# Designing a nanobody against SoxY

The target is the thiosulfate oxidation carrier protein SoxY from Burkholderiales: MSGAFDARSAADAYRALGLGVPVSSRDVLLQAPDIAENGGSVRITFGTALPGVRRVLLLVDRNPAVLSAVFEPSESVEAVFTLQVKMAQSSTVHAVALMQDGRLLAATKDVRVTLGGCGA

The starting nanobody, numbered sequentially along its chain, is: QVQLQESGGGLVQPGGSLRLSCAASGSISSDTLMGWYRQAPGKQRELVAAILNDDYPQYADSVKGRFTISRDNAKNTVYLQMNSLKPEDTAVYYCTARDLDTNERYWGQGTQVTVSS

Here is the predicted structure of the unmutated complex.
């Protein structure tokens, strides 16, 4: 677990968590701005409304620590979350859902940052 | 504080169409996840469709390609267009909303959809 939060790439984070390569899916929601003027606080909504979610991850490729969040949702609510995220620079953002049946689903979006945050 | 009222349910033949509407009283932000669940007699309530905005509709596998969810924020209304209806779609359909900032959840009272020849 501690290795996952030290990961410097999405691939390394997945490996540290014991996960394979996610599959792109429209069943994963990822709402983020195309352009963020202030990388110190970027509002991102992510996850899935589908049932049977074991974990939801948020990753920012070019942050010093790529893994920004891990949620283990309860069965009583949709696994959709909103966070304010620091982005050190323009980067691809990944939303990843690990389903109870073992599927690993993802959506990605490129976010341009004109004024970078402090870094994760 | 938010009340949801469904309409548009009814009796329809297999292969037919219905359009459900859900009007919200009170303030609903665009950061609210809205959707439809359904419950048939003797079964658990199950997701049908959810939407954050027009770019992020999500559907249960059993309804993909047949149902379309949409949202009109100006009217505080969410819609479910149901095409190619089957007897297994028979259920009470419930509108729901969850504010993603507060996590408050609201449910409608439900509207019956019956698909029968």

All structures here are computed, and every effect on binding is judged from those models rather than measured.

## 1. Y56N

Y56, in the binder's CDR2, lies against target L29, L30 and Q31 and hydrogen-bonds to the L30 backbone. With asparagine here the variant ranks better and becomes the current lead. N56 keeps only the L29 contact, but nearby binder Q58 gains a hydrogen bond to target T48, settles against A49 and shifts a backbone bond from D27 to R26. Removing the ring may let this neighbor sit more comfortably.

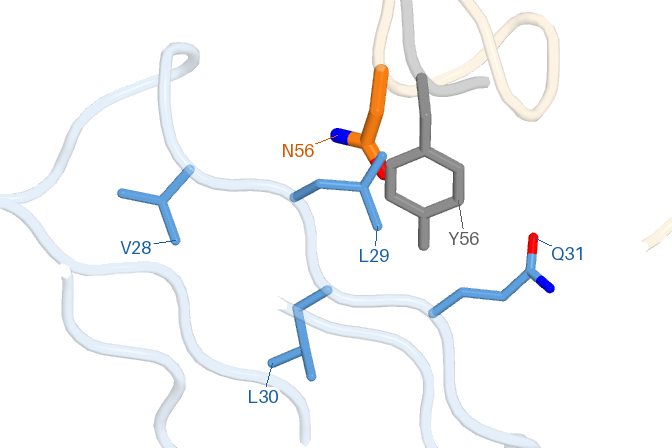
Y56N beside target L29, L30 and Q31, with the old side chain in gray, the new one in orange and target residues in blue. Here and below, any dashes link polar atoms that lie close in one sampled model; only those that persist from model to model count as bonds in the text.

## 2. D31Y/P57T/Q58N

Binder D31, in CDR1, forms a salt bridge with target R43. In CDR2, P57 grazes target R26, while Q58 hydrogen-bonds to T48 and the backbones of R26 and A49. The predicted effect is positive, and all three swaps pass into the current lead.

Y31 rests against R43, and T57 remains peripheral. N58 bonds to T48 and the D27 and A49 backbones while nestling against L29, A49 and L50. Binder N56 also picks up a bond to the target L30 backbone. The shorter amide at 58 looks well fitted to these loops, though the gain cannot be assigned to any one swap.

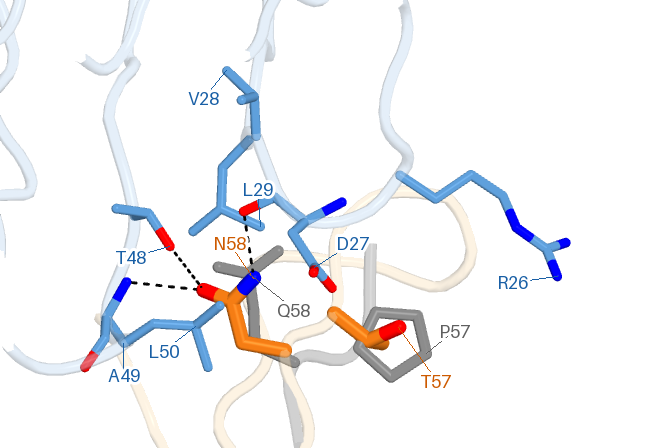
Q58N and P57T among target R26, D27, L29, T48, A49 and L50.

## 3. N53H

N53, in the binder's CDR2, hydrogen-bonds to target Q31. Histidine comes out behind in the prediction. It keeps that bond and adds packing against Q31, as does binder D54, but binder N56 comes away from target L29. Accommodating the ring may cost more along the loop than it gains locally.

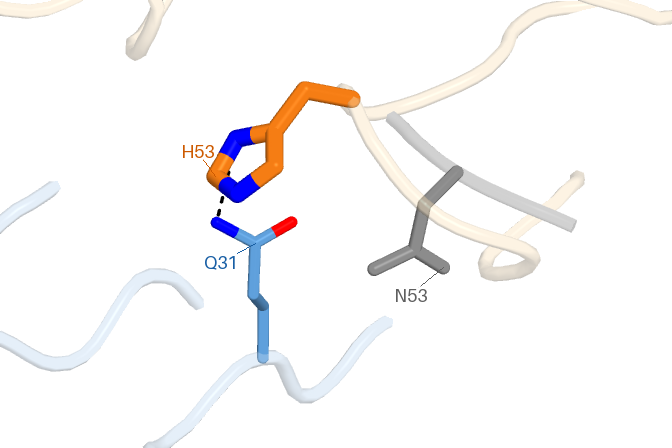
N53H next to target Q31.

## 4. N58L

Binder N58 ties together the target loops carrying D27 and T48 through its hydrogen bonds. Leucine is expected to reduce affinity sharply. Although similar in shape and still touching target L29 and A49, it has no polar group to make those bonds. The binder also loses its L47 contact with target L50 and its N56 bond to the L30 backbone. Backbone groups covered without a partner probably account for much of the penalty.

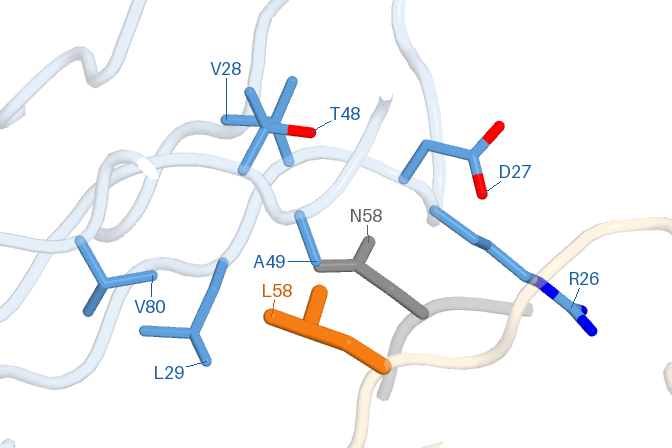
N58L with target D27, L29, T48 and A49.

## 5. D101T

In the binder's CDR3, D101 forms a salt bridge with target R43. The threonine variant ranks far worse, and no reliable complex emerges. Since the current lead has tyrosine at 31, D101 is the only acid paired with R43, and a neutral hydroxyl is presumably a poor substitute.

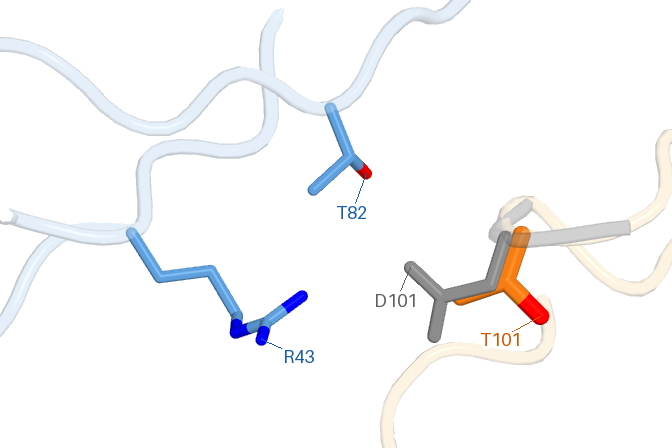
D101T near target R43 and T82.

## 6. L33V/L100F/D101F

Binder L33, in CDR1, sits against target E78 and V80. In CDR3, L100 covers target V80 and T82, and D101 pairs with R43. Together the swaps are predicted to be severely damaging, leaving the binding mode uncertain. Losing the D101 charge could be enough, judging from D101T, so this says little about valine at 33 or phenylalanine at 100.

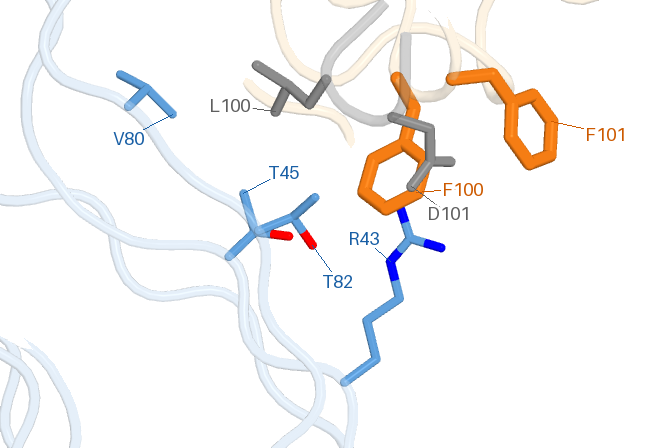
L100F and D101F laid onto the earlier design's pose, near target R43, T45, V80 and T82.

## 7. R98Y

R98, in the binder's CDR3, makes a salt bridge with target E78 and hydrogen-bonds to the E78 and V80 backbones. Tyrosine falls far behind in the prediction and yields no trustworthy arrangement of the two proteins. Arginine offers a positive charge and several donors at the end of a flexible chain, a combination that a rigid phenol is unlikely to replace.

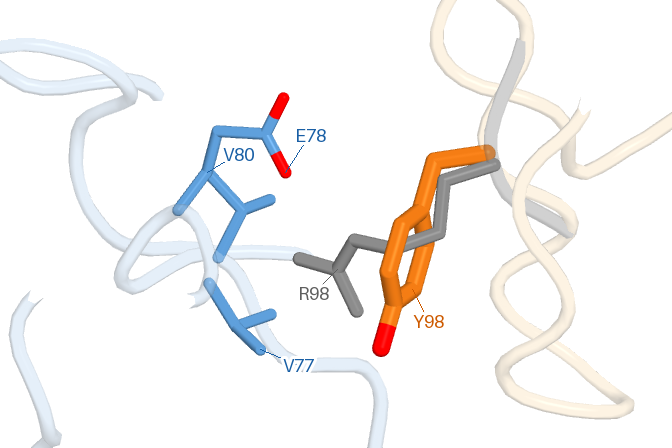
R98Y superimposed on the earlier design's pose, beside target V77, E78 and V80.

## 8. L33E

Binder L33 provides a nonpolar surface against target E78 and V80. The predicted effect of glutamate is strongly negative, and the model cannot place the binder with confidence. A carboxylate here would probably be partly buried beside a valine and repelled by the target's own glutamate.

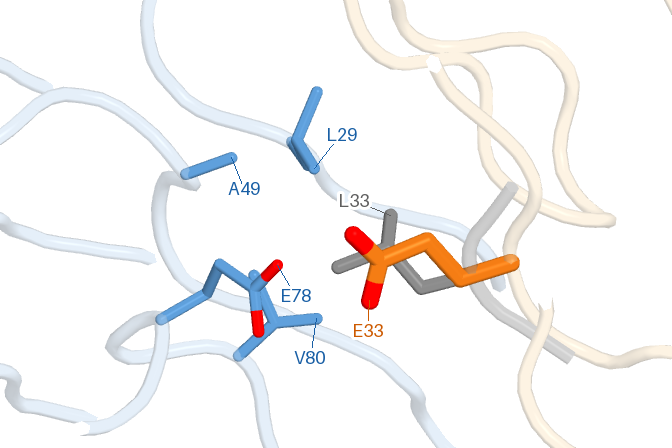
L33E placed on the earlier design's pose, with target L29, A49, E78 and V80.

## 9. S30Y/N58H/R98W

Binder S30, in CDR1, only brushes target Q31, whereas N58 bonds into the D27 and T48 loops and R98 grips E78. This variant ranks far worse, with no dependable docking. Both polar anchors receive rings, and single swaps have already shown each to be sensitive. Any effect of S30Y is hidden behind them.

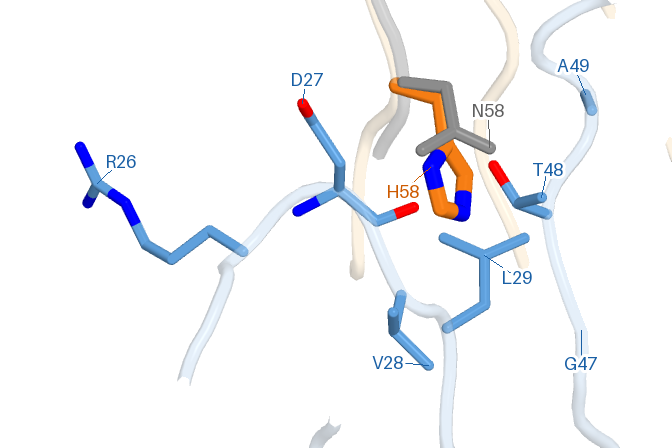
N58H laid onto the earlier design's pose, among target D27, L29, T48 and A49.

## 10. A50Y/N58D/R98H

Binder A50, in CDR2, makes glancing contact with target A49, close to where N58 binds, and R98 pairs with target E78. A large loss of affinity is predicted, and the orientation of the binder is unresolved. Aspartate lacks the amide donor of asparagine and would bring negative charge toward target D27. Tyrosine may crowd the site and histidine shortens the reach at 98, but these effects cannot be separated.

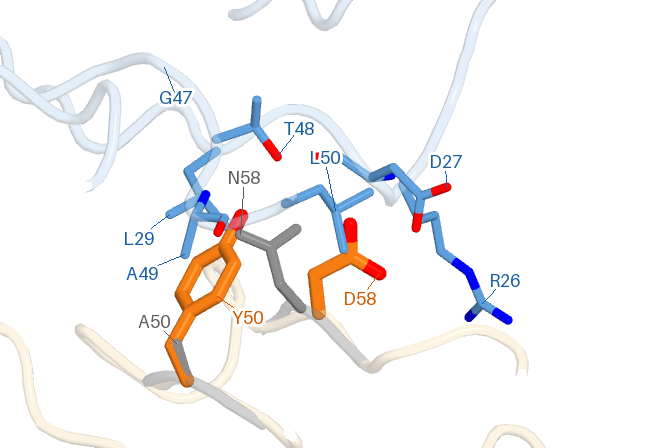
N58D and A50Y overlaid on the earlier design's pose, near target D27, T48, A49 and L50.

## 11. R98H

Here histidine alone replaces binder R98, the partner of target E78 and the V80 backbone. The variant comes out far behind in the prediction. H98 manages a hydrogen bond to E78, but the salt bridge and backbone bonds disappear, as does the bond from binder framework residue Y37 to E78. A shorter, mostly neutral donor seems inadequate, and this swap could by itself explain the previous result.

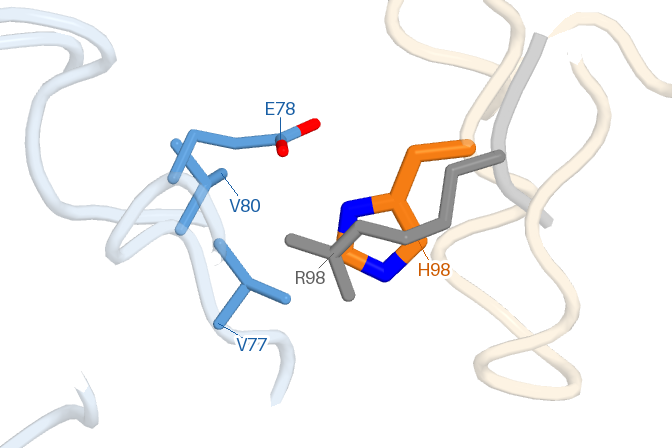
R98H facing target V77, E78 and V80.

## 12. N53F/L100D/D101S

Binder N53 bonds to target Q31, L100 lies over V80 and T82, and D101 pairs with R43. The combination is predicted to be very damaging. D100 takes over the salt bridge as S101 all but loses R43, yet the leucine's packing is gone. F53 touches Q31 without bonding to it, and binder R98 loses its bond to the target E78 backbone. Keeping an acid on R43 is apparently not enough when these other contacts are surrendered.

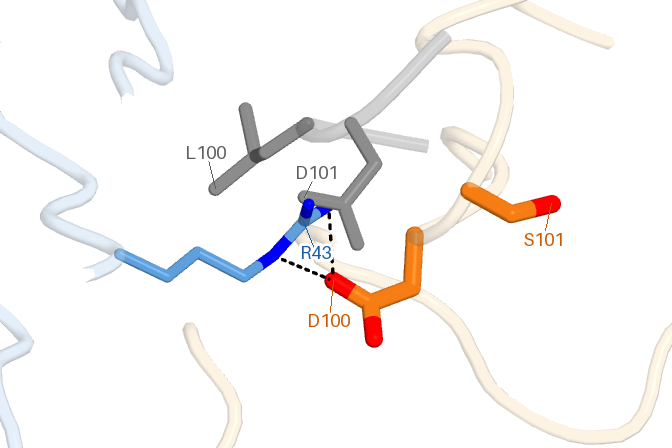
L100D and D101S beside target R43, with the old binder laid onto the new pose.

## 13. L33I

Binder L33, which touches both E78 and V80 on the target, is swapped for its isomer. Isoleucine ranks worse. It retains V80 but loses E78, probably because branching closer to the backbone puts its bulk in a different place. Shape seems to matter here as well as hydrophobicity.

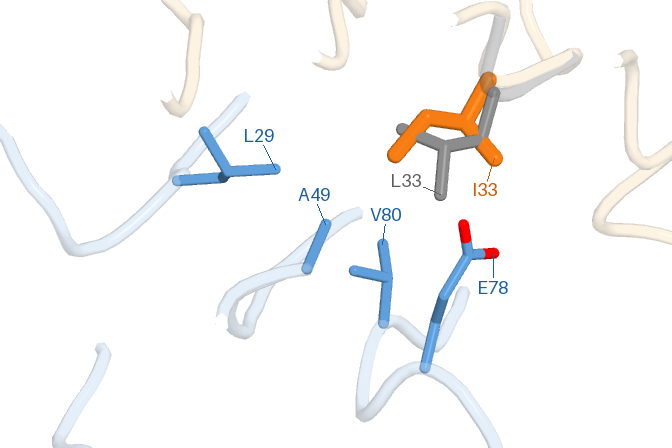
L33I with target L29, A49, E78 and V80.

## 14. Y31I/T57G/N58Q

Binder Y31 leans on target R43, T57 skims R26 and L29, and N58 bonds to T48 and the D27 and A49 backbones. These swaps are expected to reduce affinity. I31 contacts T45 instead of R43, and G57 makes no lasting contact. Q58 keeps the backbone bonds but misses T48, while binder L52 and N56 both lose target L29. The longer amide may fit less snugly, although the other swaps could contribute.

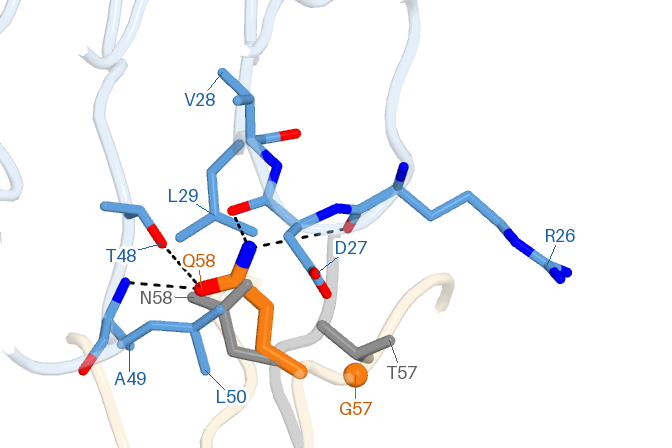
N58Q and T57G near target R26, D27, L29, T48 and A49.

## 15. N56Q

Binder N56 touches target L29 and hydrogen-bonds to the L30 backbone. Glutamine is predicted to be tolerated, ranking about level with the current lead, which keeps its asparagine. Q56 reproduces both interactions, and binder D54 gains contact with target Q31. There appears to be room for an extra methylene, but no reward for it.

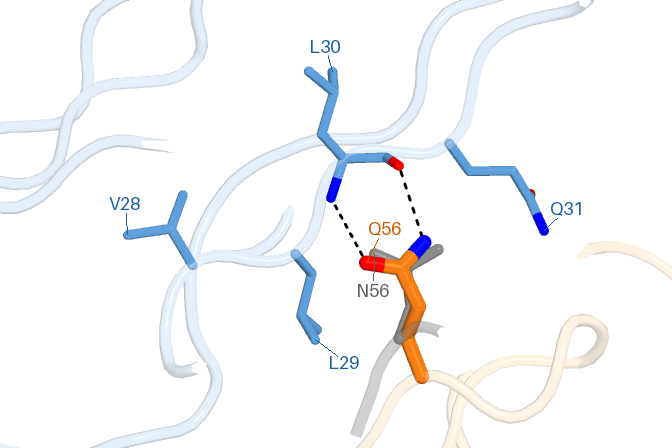
N56Q alongside target L29, L30 and Q31.

## 16. Y31L/L33W/D101N

Binder Y31 and D101 both engage target R43, while L33 rests on E78 and V80. The variant ranks far worse, and the prediction settles on no convincing complex. Tryptophan may be too large for a site sensitive even to isoleucine, and asparagine keeps the shape of D101 without its charge. Either could be responsible, and the part played by Y31L is unknown.

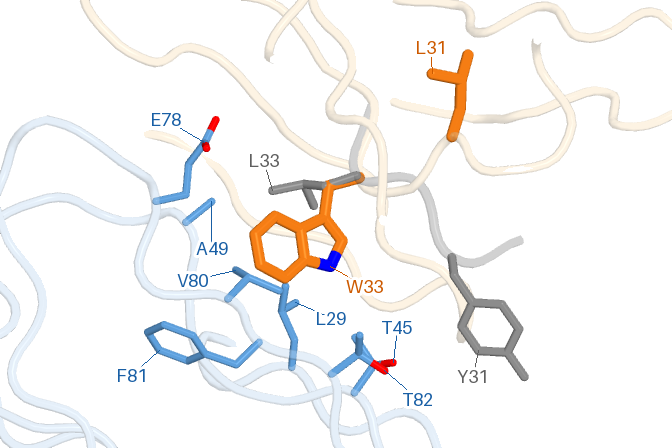
L33W and Y31L laid onto the earlier design's pose, near target T45, E78, V80 and T82.

## 17. N58F

Phenylalanine replaces binder N58, whose amide links target T48 with the D27 and A49 backbones. The predicted effect is heavily negative. The ring spreads across D27, L29, T48 and A49 but makes no hydrogen bonds, and binder L47 again loses target L50. As with leucine, nonpolar contact seems unable to pay for the missing polar partners.

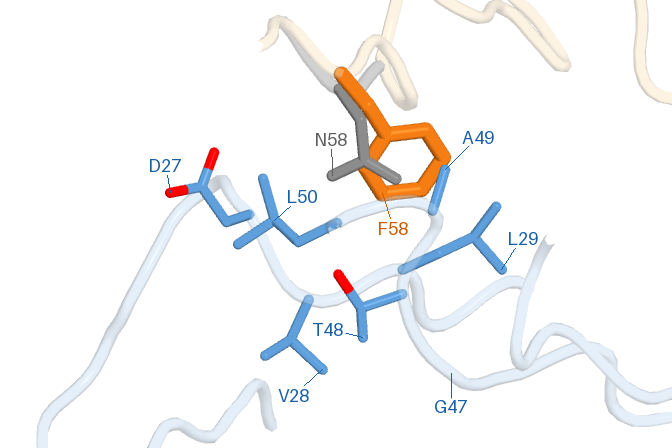
N58F among target D27, L29, T48, A49 and L50.

## 18. N56Y

This swap restores the starting tyrosine at binder position 56, where asparagine touches target L29 and bonds to the L30 backbone. It comes out far behind in the prediction. Y56 still touches L29, but now bonds to the D27 and A49 backbones instead of L30, and binder L47 loses target L50. The ring may be intruding on the site used by N58. Tyrosine ranks below asparagine in both backgrounds, and the wider gap here suggests that its cost depends on its neighbors.

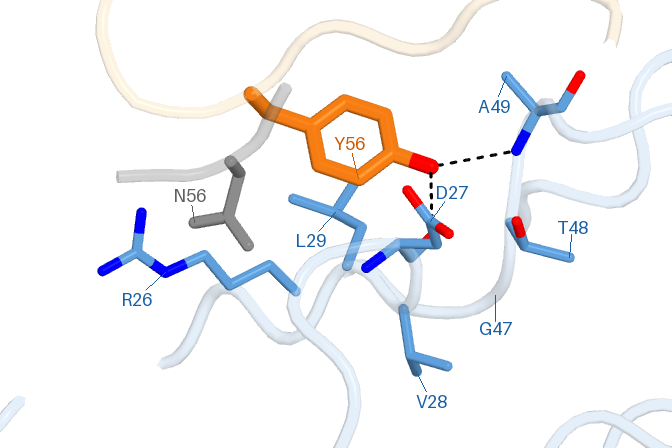
N56Y with target D27, L29, T48 and A49.

## What SoxY wants from a binder

The best design is variant 2, carrying D31Y/Y56N/P57T/Q58N. It ranks far better than the start and has a confidently predicted interface.

Its sequence is: QVQLQESGGGLVQPGGSLRLSCAASGSISSYTLMGWYRQAPGKQRELVAAILNDDNTNYADSVKGRFTISRDNAKNTVYLQMNSLKPEDTAVYYCTARDLDTNERYWGQGTQVTVSS

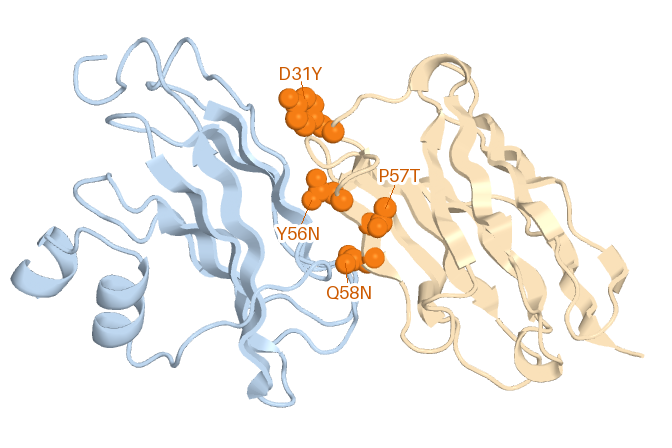
The final complex, with the target in pale blue, the binder in pale orange and the side chains that differ from the start as orange spheres.

The predictions favor three polar anchors on the binder. Arginine at 98 holds target E78 and the nearby backbone, supported by binder Y37 and R105. Aspartate at 101 pairs with target R43. Asparagine at 58 connects target T48 with the D27 and A49 backbones, near a salt bridge from binder K64 to D27.

Around these, the models prefer leucine at binder 33 against target E78 and V80, an amide at 56 along the L30 backbone, and asparagine over histidine at 53 beside Q31. Binder L47, L52 and L100 add packing, though none is tested alone. Y31 and T57 belong to the best design, but their individual value is unresolved.

The swaps to avoid, by these predictions, are hydrophobic residues at 58, rings at 98, a neutral residue at 101, an acid or isoleucine at 33 and tyrosine at 56. This surface appears to reward well-placed charges and hydrogen bonds more than added bulk.